Antibody Fv variants against NifW

Target, the nitrogenase-stabilizing/protective protein NifW of Rhodospirillum centenum: MRLIDTLMRLSAAEEFFEVLAVPYDPAVLRVARLHILRRMGERLSGTDLAALPDGAVRALARSALEAAYAEFTRTRPIDARVFQVLKTARHPRGRSFVPLSSLRR

Starting Fv: VH: QVQLVQSGAEVKKPGASVKVSCKASGYTSTVYSMNWVRQAPRQGLEWMGMIYYNIGFTRYAQKFKDRVTMTRDTSTSTVYMELSSLRSEDTAVYYCARNTFDSSNKPKDYWGQGTLVTVSS VL: DIVMTQTPLSLSVTPGQPASISCRSSESLLLVLGIIALYWYLHKPGQPPQLLIYLASNRYSGVPDRFSGSGSGTDFTLKISRVEAEDVGVYYCMQSLQLPLTFGGGTKVEIK

Structure prediction before any mutation:
Amino acid sequence: MRLIDTLMRLSAAEEFFEVLAVPYDPAVLRVARLHILRRMGERLSGTDLAALPDGAVRALARSALEAAYAEFTRTRPIDARVFQVLKTARHPRGRSFVPLSSLRR
Amino acid sequence: QVQLVQSGAEVKKPGASVKVSCKASGYTSTVYSMNWVRQAPRQGLEWMGMIYYNIGFTRYAQKFKDRVTMTRDTSTSTVYMELSSLRSEDTAVYYCARNTFDSSNKPKDYWGQGTLVTVSS
Amino acid sequence: DIVMTQTPLSLSVTPGQPASISCRSSESLLLVLGIIALYWYLHKPGQPPQLLIYLASNRYSGVPDRFSGSGSGTDFTLKISRVEAEDVGVYYCMQSLQLPLTFGGGTKVEIK
């Protein structure tokens, strides 16, 4: 199975971090997972990953996830309260997975 | 082994629309992009856009963004490209093309046979 | 958009002689891990384009070893060590680093 096939089947943020071997703090993921995945998708939106070999897909996806995650781990405490408000406001959609290309929106 | 078979040649008047089909057979994965590339007479190759087959998301070249629509029908393994508001400059051979890597990291490059679209008054 | 500039526009080559085609990109095509997002196609009349070279320097399956690709950064070359009659057609470079995908203007190769 191609790596891009694997990534497109993932539904939980934790799966992306585990498949791409990117370390993370679970507490950060609980409050910021949708935003991190959205930013990851935005960083990858200019490249057709389906047309690349697995090594390139892994390197690009890992770099994008790391950068997206770093955006939130540098957040000051007051910015973290903004995430707390978002966390208490809404539950994620009830889909079982989020295709990679939908993250580009 | 993947084959891409396109619909037949079309003759259109300016202002009309054309919809070209590209049917895939012998596929092994649904996670791929299908590109559309055209060549006008005495011109080079020009990328028009692509569709991600499994989810239907599209990306269009800016030149065509307002006039092109790409769709797919997963039940028939067919991708469509529709170009509206045709002009004489749209006379060209239109190709569907797939360039991917297989699970052994070997490249796979497949092109349809091409569809001539002629726009004339 | 990445602009791809090919030279020459055409070549007329005596059979058995070498040919060299240049492609220059407006931006580096280095993707990651030494991978260069540059492809060479041959387009013969009445046929769809055929892939010759992928990722700058790798021959596609079934492509004769008289074809070779080289280059890095923004400057790339396709070489044909001994041109044969079957090599006639228009050669295109293409970048896949970023969307939109863009082609060079083409180089027509003819036999004298």

The site takes in NifW's N-terminal stretch through M8, the G46–P53 loop with its acidic D48, and the helix that follows, out to L60. The starting Fv also reaches R104 and R105 in the target's tail. Binder residues are marked HC (heavy chain) or LC (light chain) and numbered sequentially along each chain; unmarked residues belong to the target. All structures and binding outcomes here are computed predictions, and none has been checked by experiment.

In the HC F101→W/LC L55→I variant, the binder's predicted hold on the target is weaker. Tryptophan keeps the phenylalanine's contacts with R2 and A51–P53 and adds a hydrogen bond to the A51 backbone, while LC I55 loses a faint contact with P53. Elsewhere, HC N105 loses its hydrogen bond to the D54 backbone, so the larger ring may unsettle its own loop. The starting design stays.

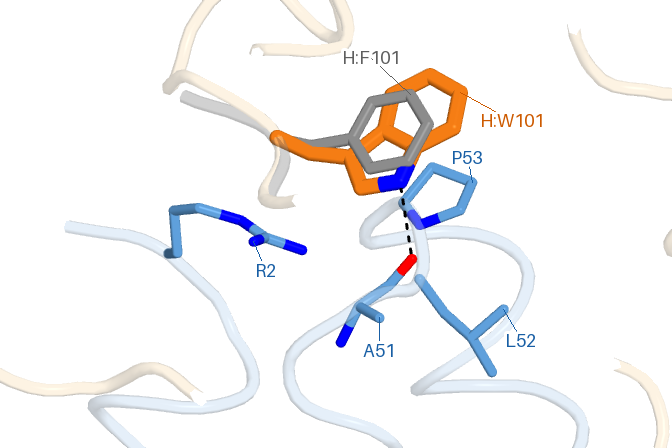
HC F101→W with R2, A51, L52 and P53, showing the old side chain in gray, the new one in orange and target residues in blue. The close-ups each come from a single predicted structure, whose polar contacts are dashed; a bond that most other predictions lack is treated as absent in the text.

Honestly, the HC S33→N/HC N54→I mutant looks like a step backward in predicted binding. HC N33 hydrogen-bonds to D48 as the serine does, but HC M50 and HC Y52 no longer rest against that aspartate, perhaps displaced by the longer amide. HC I54 gives up a light touch on M8 and finds no steady partner.

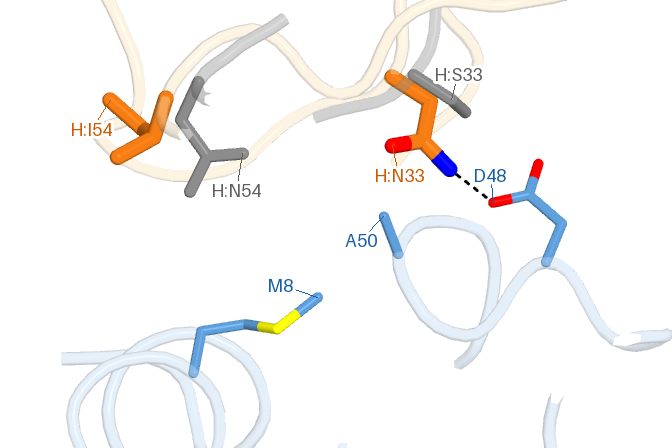
HC S33→N/HC N54→I with target M8, D48 and A50.

Effect on affinity, HC S33→R/LC Q98→L: essentially none expected. Arginine trades the serine's hydrogen bond to D48 for a salt bridge and also reaches the G46 backbone. HC M50 and HC Y52 again lose contact with D48, which may cancel the gain. LC position 98 only grazes G46 with either side chain.

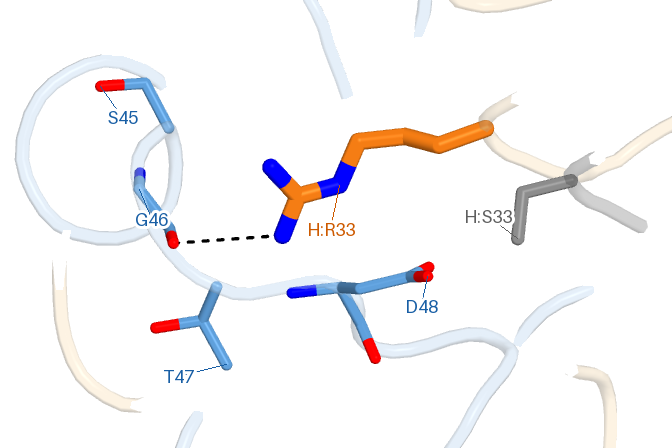
HC S33→R with target S45, G46, T47 and D48.

In the HC D102→E/LC L55→Y variant, the modelled hold is slightly weaker. Glutamate loses the aspartate's marginal contact with R2, and the tyrosine only skims A51–P53, little more than the leucine manages at P53. Meanwhile HC F101 comes away from A51 and HC V31 from I4, small nonpolar losses that may explain the decline.

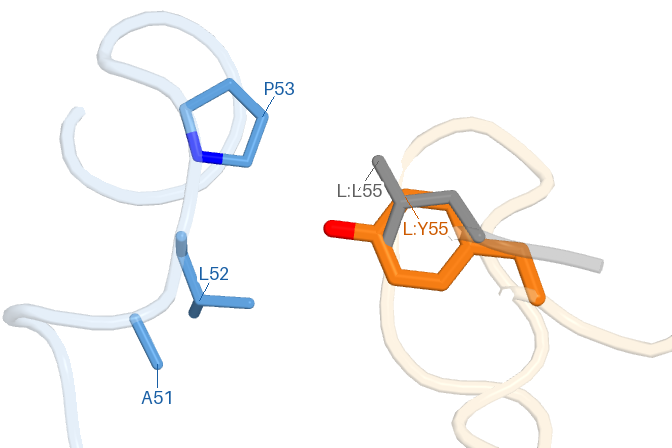
LC L55→Y with target A51, L52 and P53.

The HC S29→Y/HC V31→D mutant looks like a setback for predicted binding. Valine lies against I4, D5 and M8, whereas aspartate keeps only M8, and a carboxylate probably suits this greasy, partly acidic helix face poorly. The tyrosine also loses the serine's slight contact with D5, so the cost may be shared.

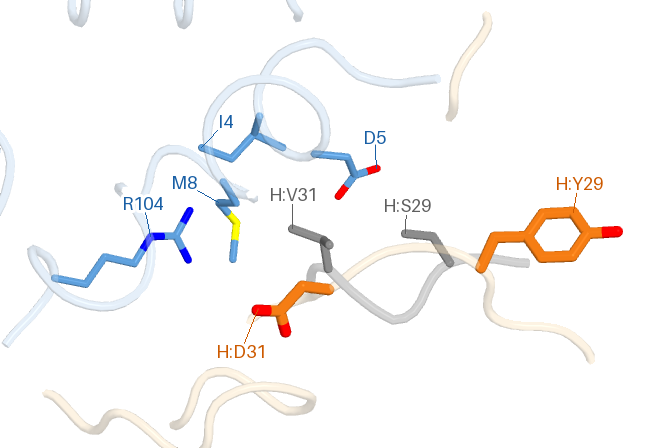
HC S29→Y/HC V31→D with target I4, D5, M8 and R104.

Predicted effect on affinity, HC Y52→Q/HC F101→E: severely detrimental. Two aromatic rings go at once, one lying against D48 and R104, the other covering A51–P53. A charge on that nonpolar patch is a plausible cause, but the complex cannot be modelled reliably, leaving no new contacts to examine. The starting Fv is still the best design so far.

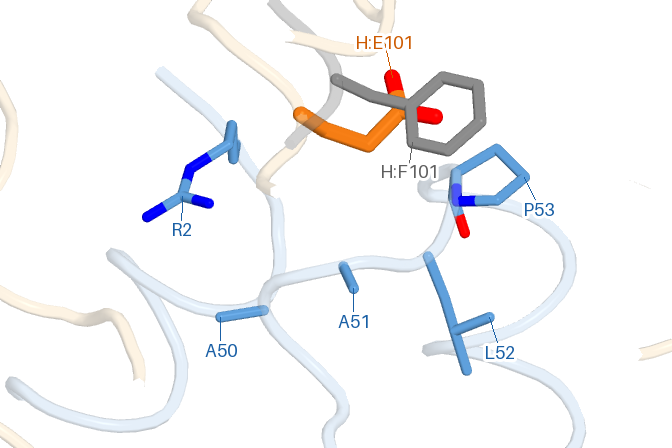
HC F101→E with target R2, A50, A51, L52 and P53.

In the LC V32→P/LC L33→K variant, the predicted hold is stronger. Of the valine's partners A56, A59 and L60, proline keeps only A59, and lysine exchanges the leucine's contact with A59 for a brush with G55. These thinner contacts do not explain the gain. Proline may stiffen CDR-L1, or lysine may suit an exposed edge. Both changes carry forward.

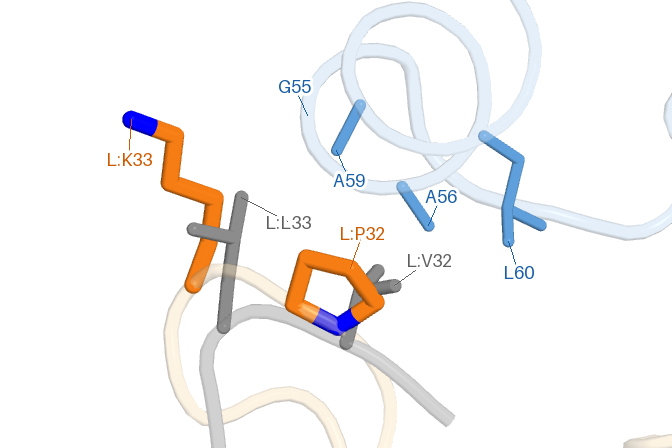
LC V32→P/LC L33→K with target G55, A56, A59 and L60.

Honestly, the HC Y52→K/LC L97→V mutant looks like a slight improvement in computed binding. The tyrosine, by now hydrogen-bonded to D48 and touching A50, gives way to a lysine with no steady partner. LC V97 keeps the backbone hydrogen bond to T47. The benefit may be indirect, since HC V31 settles against M8, LC K33 against G55 and LC I35 against P53. This becomes the best design so far.

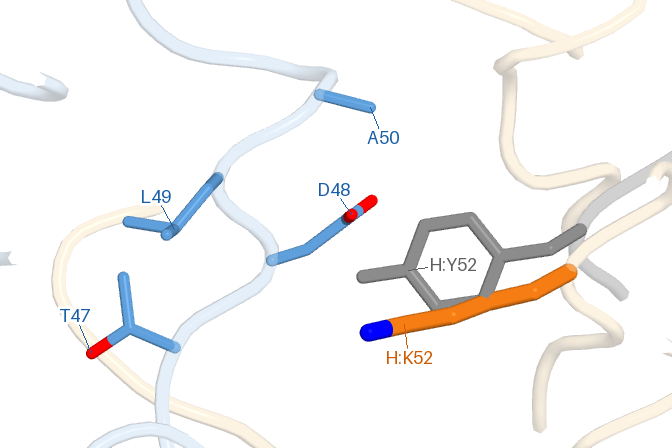
HC Y52→K with target T47, D48, L49 and A50.

Effect on affinity, HC T100→E/LC P32→V: little or none expected. Glutamate meets A50 more fully than threonine, and valine adds A56 to the proline's current contacts, A59 and L60. Possibly offsetting this, HC S33 loses its hydrogen bond to D48 and HC V31 leaves I4. The variant is set aside.

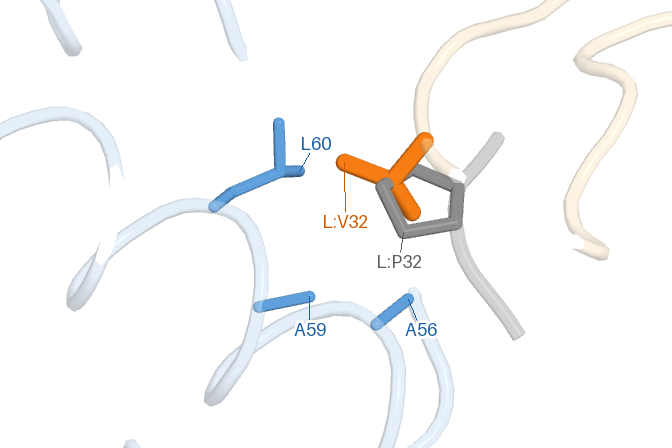
LC P32→V with target A56, A59 and L60.

In the LC V97→L/LC L101→R variant, the computed hold is slightly weaker. Arginine forms a salt bridge with D48 from a previously idle position, and the backbone bond from LC position 97 to T47 survives. However, LC P32 slips off L60 and LC K33 off G55. A new salt bridge evidently does not guarantee a net gain.

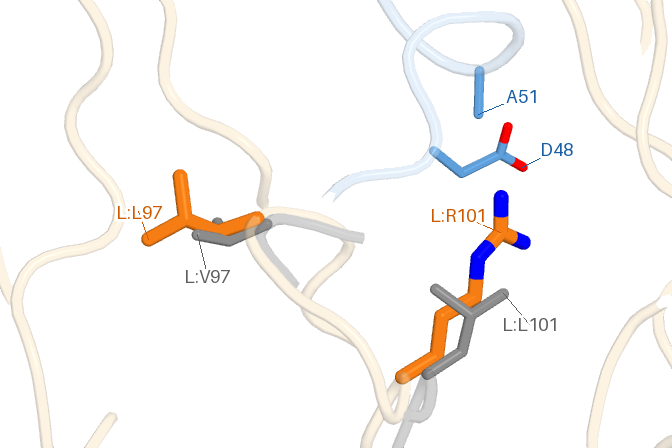
LC V97→L/LC L101→R with target D48 and A51.

The HC K52→R/HC N54→S mutant looks like a wash for predicted binding. Unlike the lysine, arginine makes a salt bridge with D48, but it also sits near the positive R104, and repulsion may offset the attraction. Serine, like the asparagine it replaces, only brushes M8. The best design so far is unchanged.

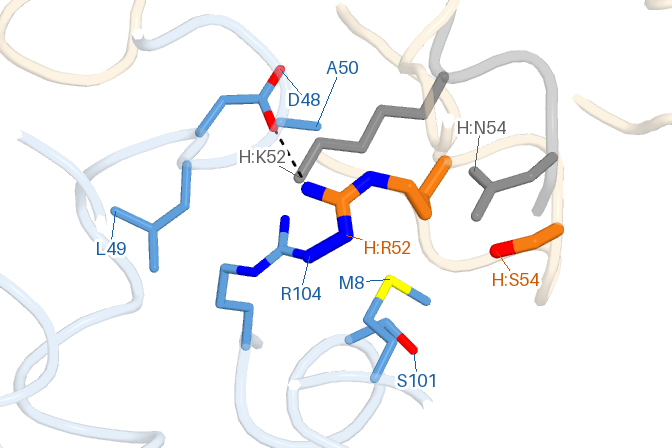
HC K52→R/HC N54→S with target M8, D48, L49, A50, S101 and R104.

Effect on affinity, HC V31→I/HC F101→Y: about none expected. Isoleucine covers I4, D5 and M8 as valine does. Tyrosine keeps the ring against A51–P53 and the backbone hydrogen bond to R2, and also leans on R2. Both sites seem to accept a slightly larger residue of similar character without rewarding it, and neither change is kept.

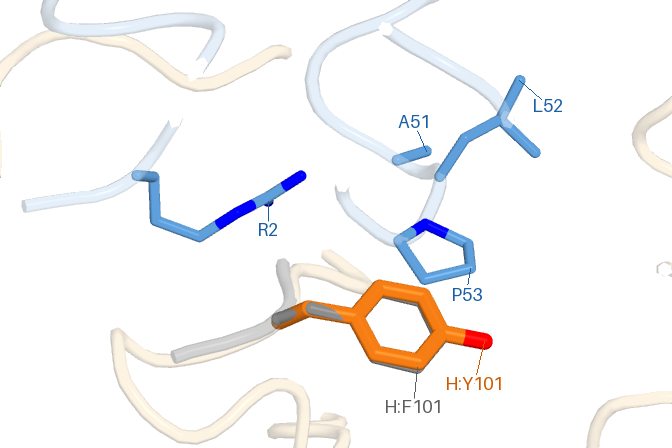
HC F101→Y with target R2, A51, L52 and P53.

In the HC V31→D/HC D102→S variant, the predicted hold is weaker. HC D31 loses the valine's snug fit against I4, D5 and M8 and puts its negative charge near D5. HC position 102 stays at the fringe of R2 either way. Both variants carrying HC D31 fare worse, which points to that aspartate, though neither tests it alone.

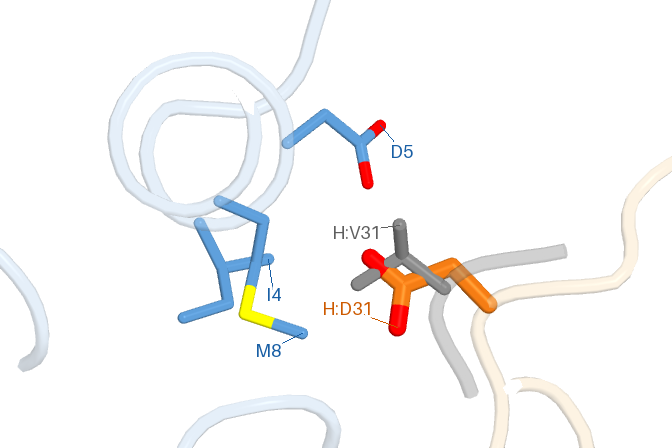
HC V31→D with target I4, D5 and M8.

Honestly, the HC F101→Y/HC N105→D/LC K33→L mutant looks like a wash in the models. Tyrosine again preserves the phenylalanine's contacts, and leucine sits against G55 as lysine does. HC D105 turns the asparagine's loose approach into a firm contact with P53 and a hydrogen bond to the D54 backbone, but repulsion between the two aspartates may erase that benefit.

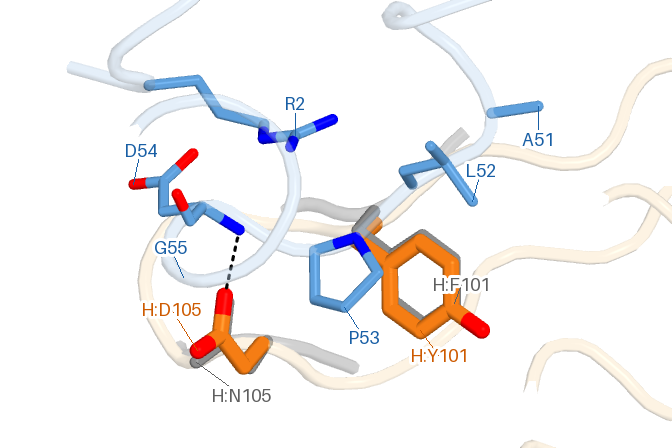
HC F101→Y/HC N105→D with target R2, A51, L52, P53, D54 and G55.

Predicted effect on affinity, HC K52→R/HC N99→L/HC T100→E: beneficial. In place of the unengaged lysine, arginine bridges to D48 and lies against A50, this time without R104 close by. HC L99 and HC E100 remain marginal contacts around A50, though the glutamate now also approaches R2. The backbone hydrogen bond to R2 passes from HC F101 to HC V31, and HC S103 meets R2 too. HC R52 and HC E100 each appear in an earlier neutral variant, so the gain may come from HC L99 or from the combination. All three carry forward.

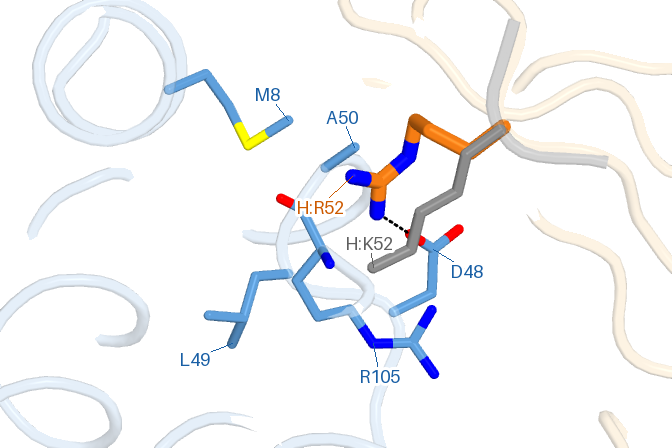
HC K52→R with target M8, D48, L49, A50 and R105.

In the HC R52→K/LC I35→L/LC V97→L variant, the modelled hold is weaker. Lysine hardly reaches D48, giving up the arginine's salt bridge and its contact with A50. LC L35 only skims P53 and A56, where isoleucine fits against both and against G55. Either loss could matter. LC L97 retains the backbone bond to T47, though it too may contribute. These changes are dropped.

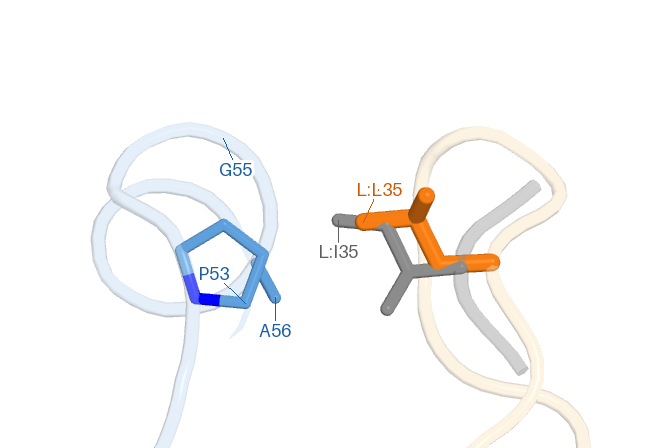
LC I35→L with target P53, G55 and A56.

The best design overall carries HC Y52→R/HC N99→L/HC T100→E and LC V32→P/LC L33→K/LC L97→V. It is predicted to bind far better than the starting Fv, and its interface is modelled with confidence.

Final Fv: VH: QVQLVQSGAEVKKPGASVKVSCKASGYTSTVYSMNWVRQAPRQGLEWMGMIRYNIGFTRYAQKFKDRVTMTRDTSTSTVYMELSSLRSEDTAVYYCARLEFDSSNKPKDYWGQGTLVTVSS VL: DIVMTQTPLSLSVTPGQPASISCRSSESLLLPKGIIALYWYLHKPGQPPQLLIYLASNRYSGVPDRFSGSGSGTDFTLKISRVEAEDVGVYYCMQSVQLPLTFGGGTKVEIK

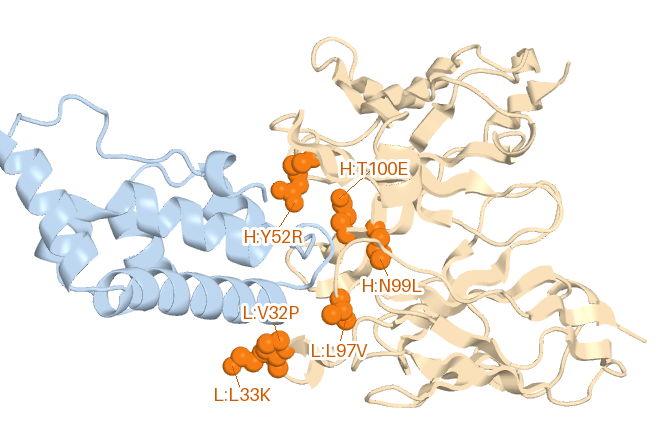
The whole final complex, with the target in pale blue, the binder in pale orange and side chains that differ from the start as orange spheres.

The predictions favor a binder that meets D48 with polar groups and covers the nonpolar patches around it. At D48, that means a hydrogen bond from the small HC S33 and a salt bridge from HC R52, an arginine favored in company with HC L99 and HC E100. HC position 31 suits valine or isoleucine against I4 and M8, and HC position 101 suits phenylalanine or tyrosine over A51–P53. The light chain does best with LC P32 and LC K33 together beside the helix, LC I35 against P53, G55 and A56, and backbone hydrogen bonds from LC V97 to T47 and LC L99 to G46.

Because the changes always come in groups, the cautions are inferences. The models disfavor aspartate at HC position 31 beside D5, tryptophan at HC position 101, and above all glutamate there paired with HC Q52. Added salt bridges and hydrogen bonds bring no predicted gain when they displace neighboring contacts or draw like charges together, as near R104 and D54.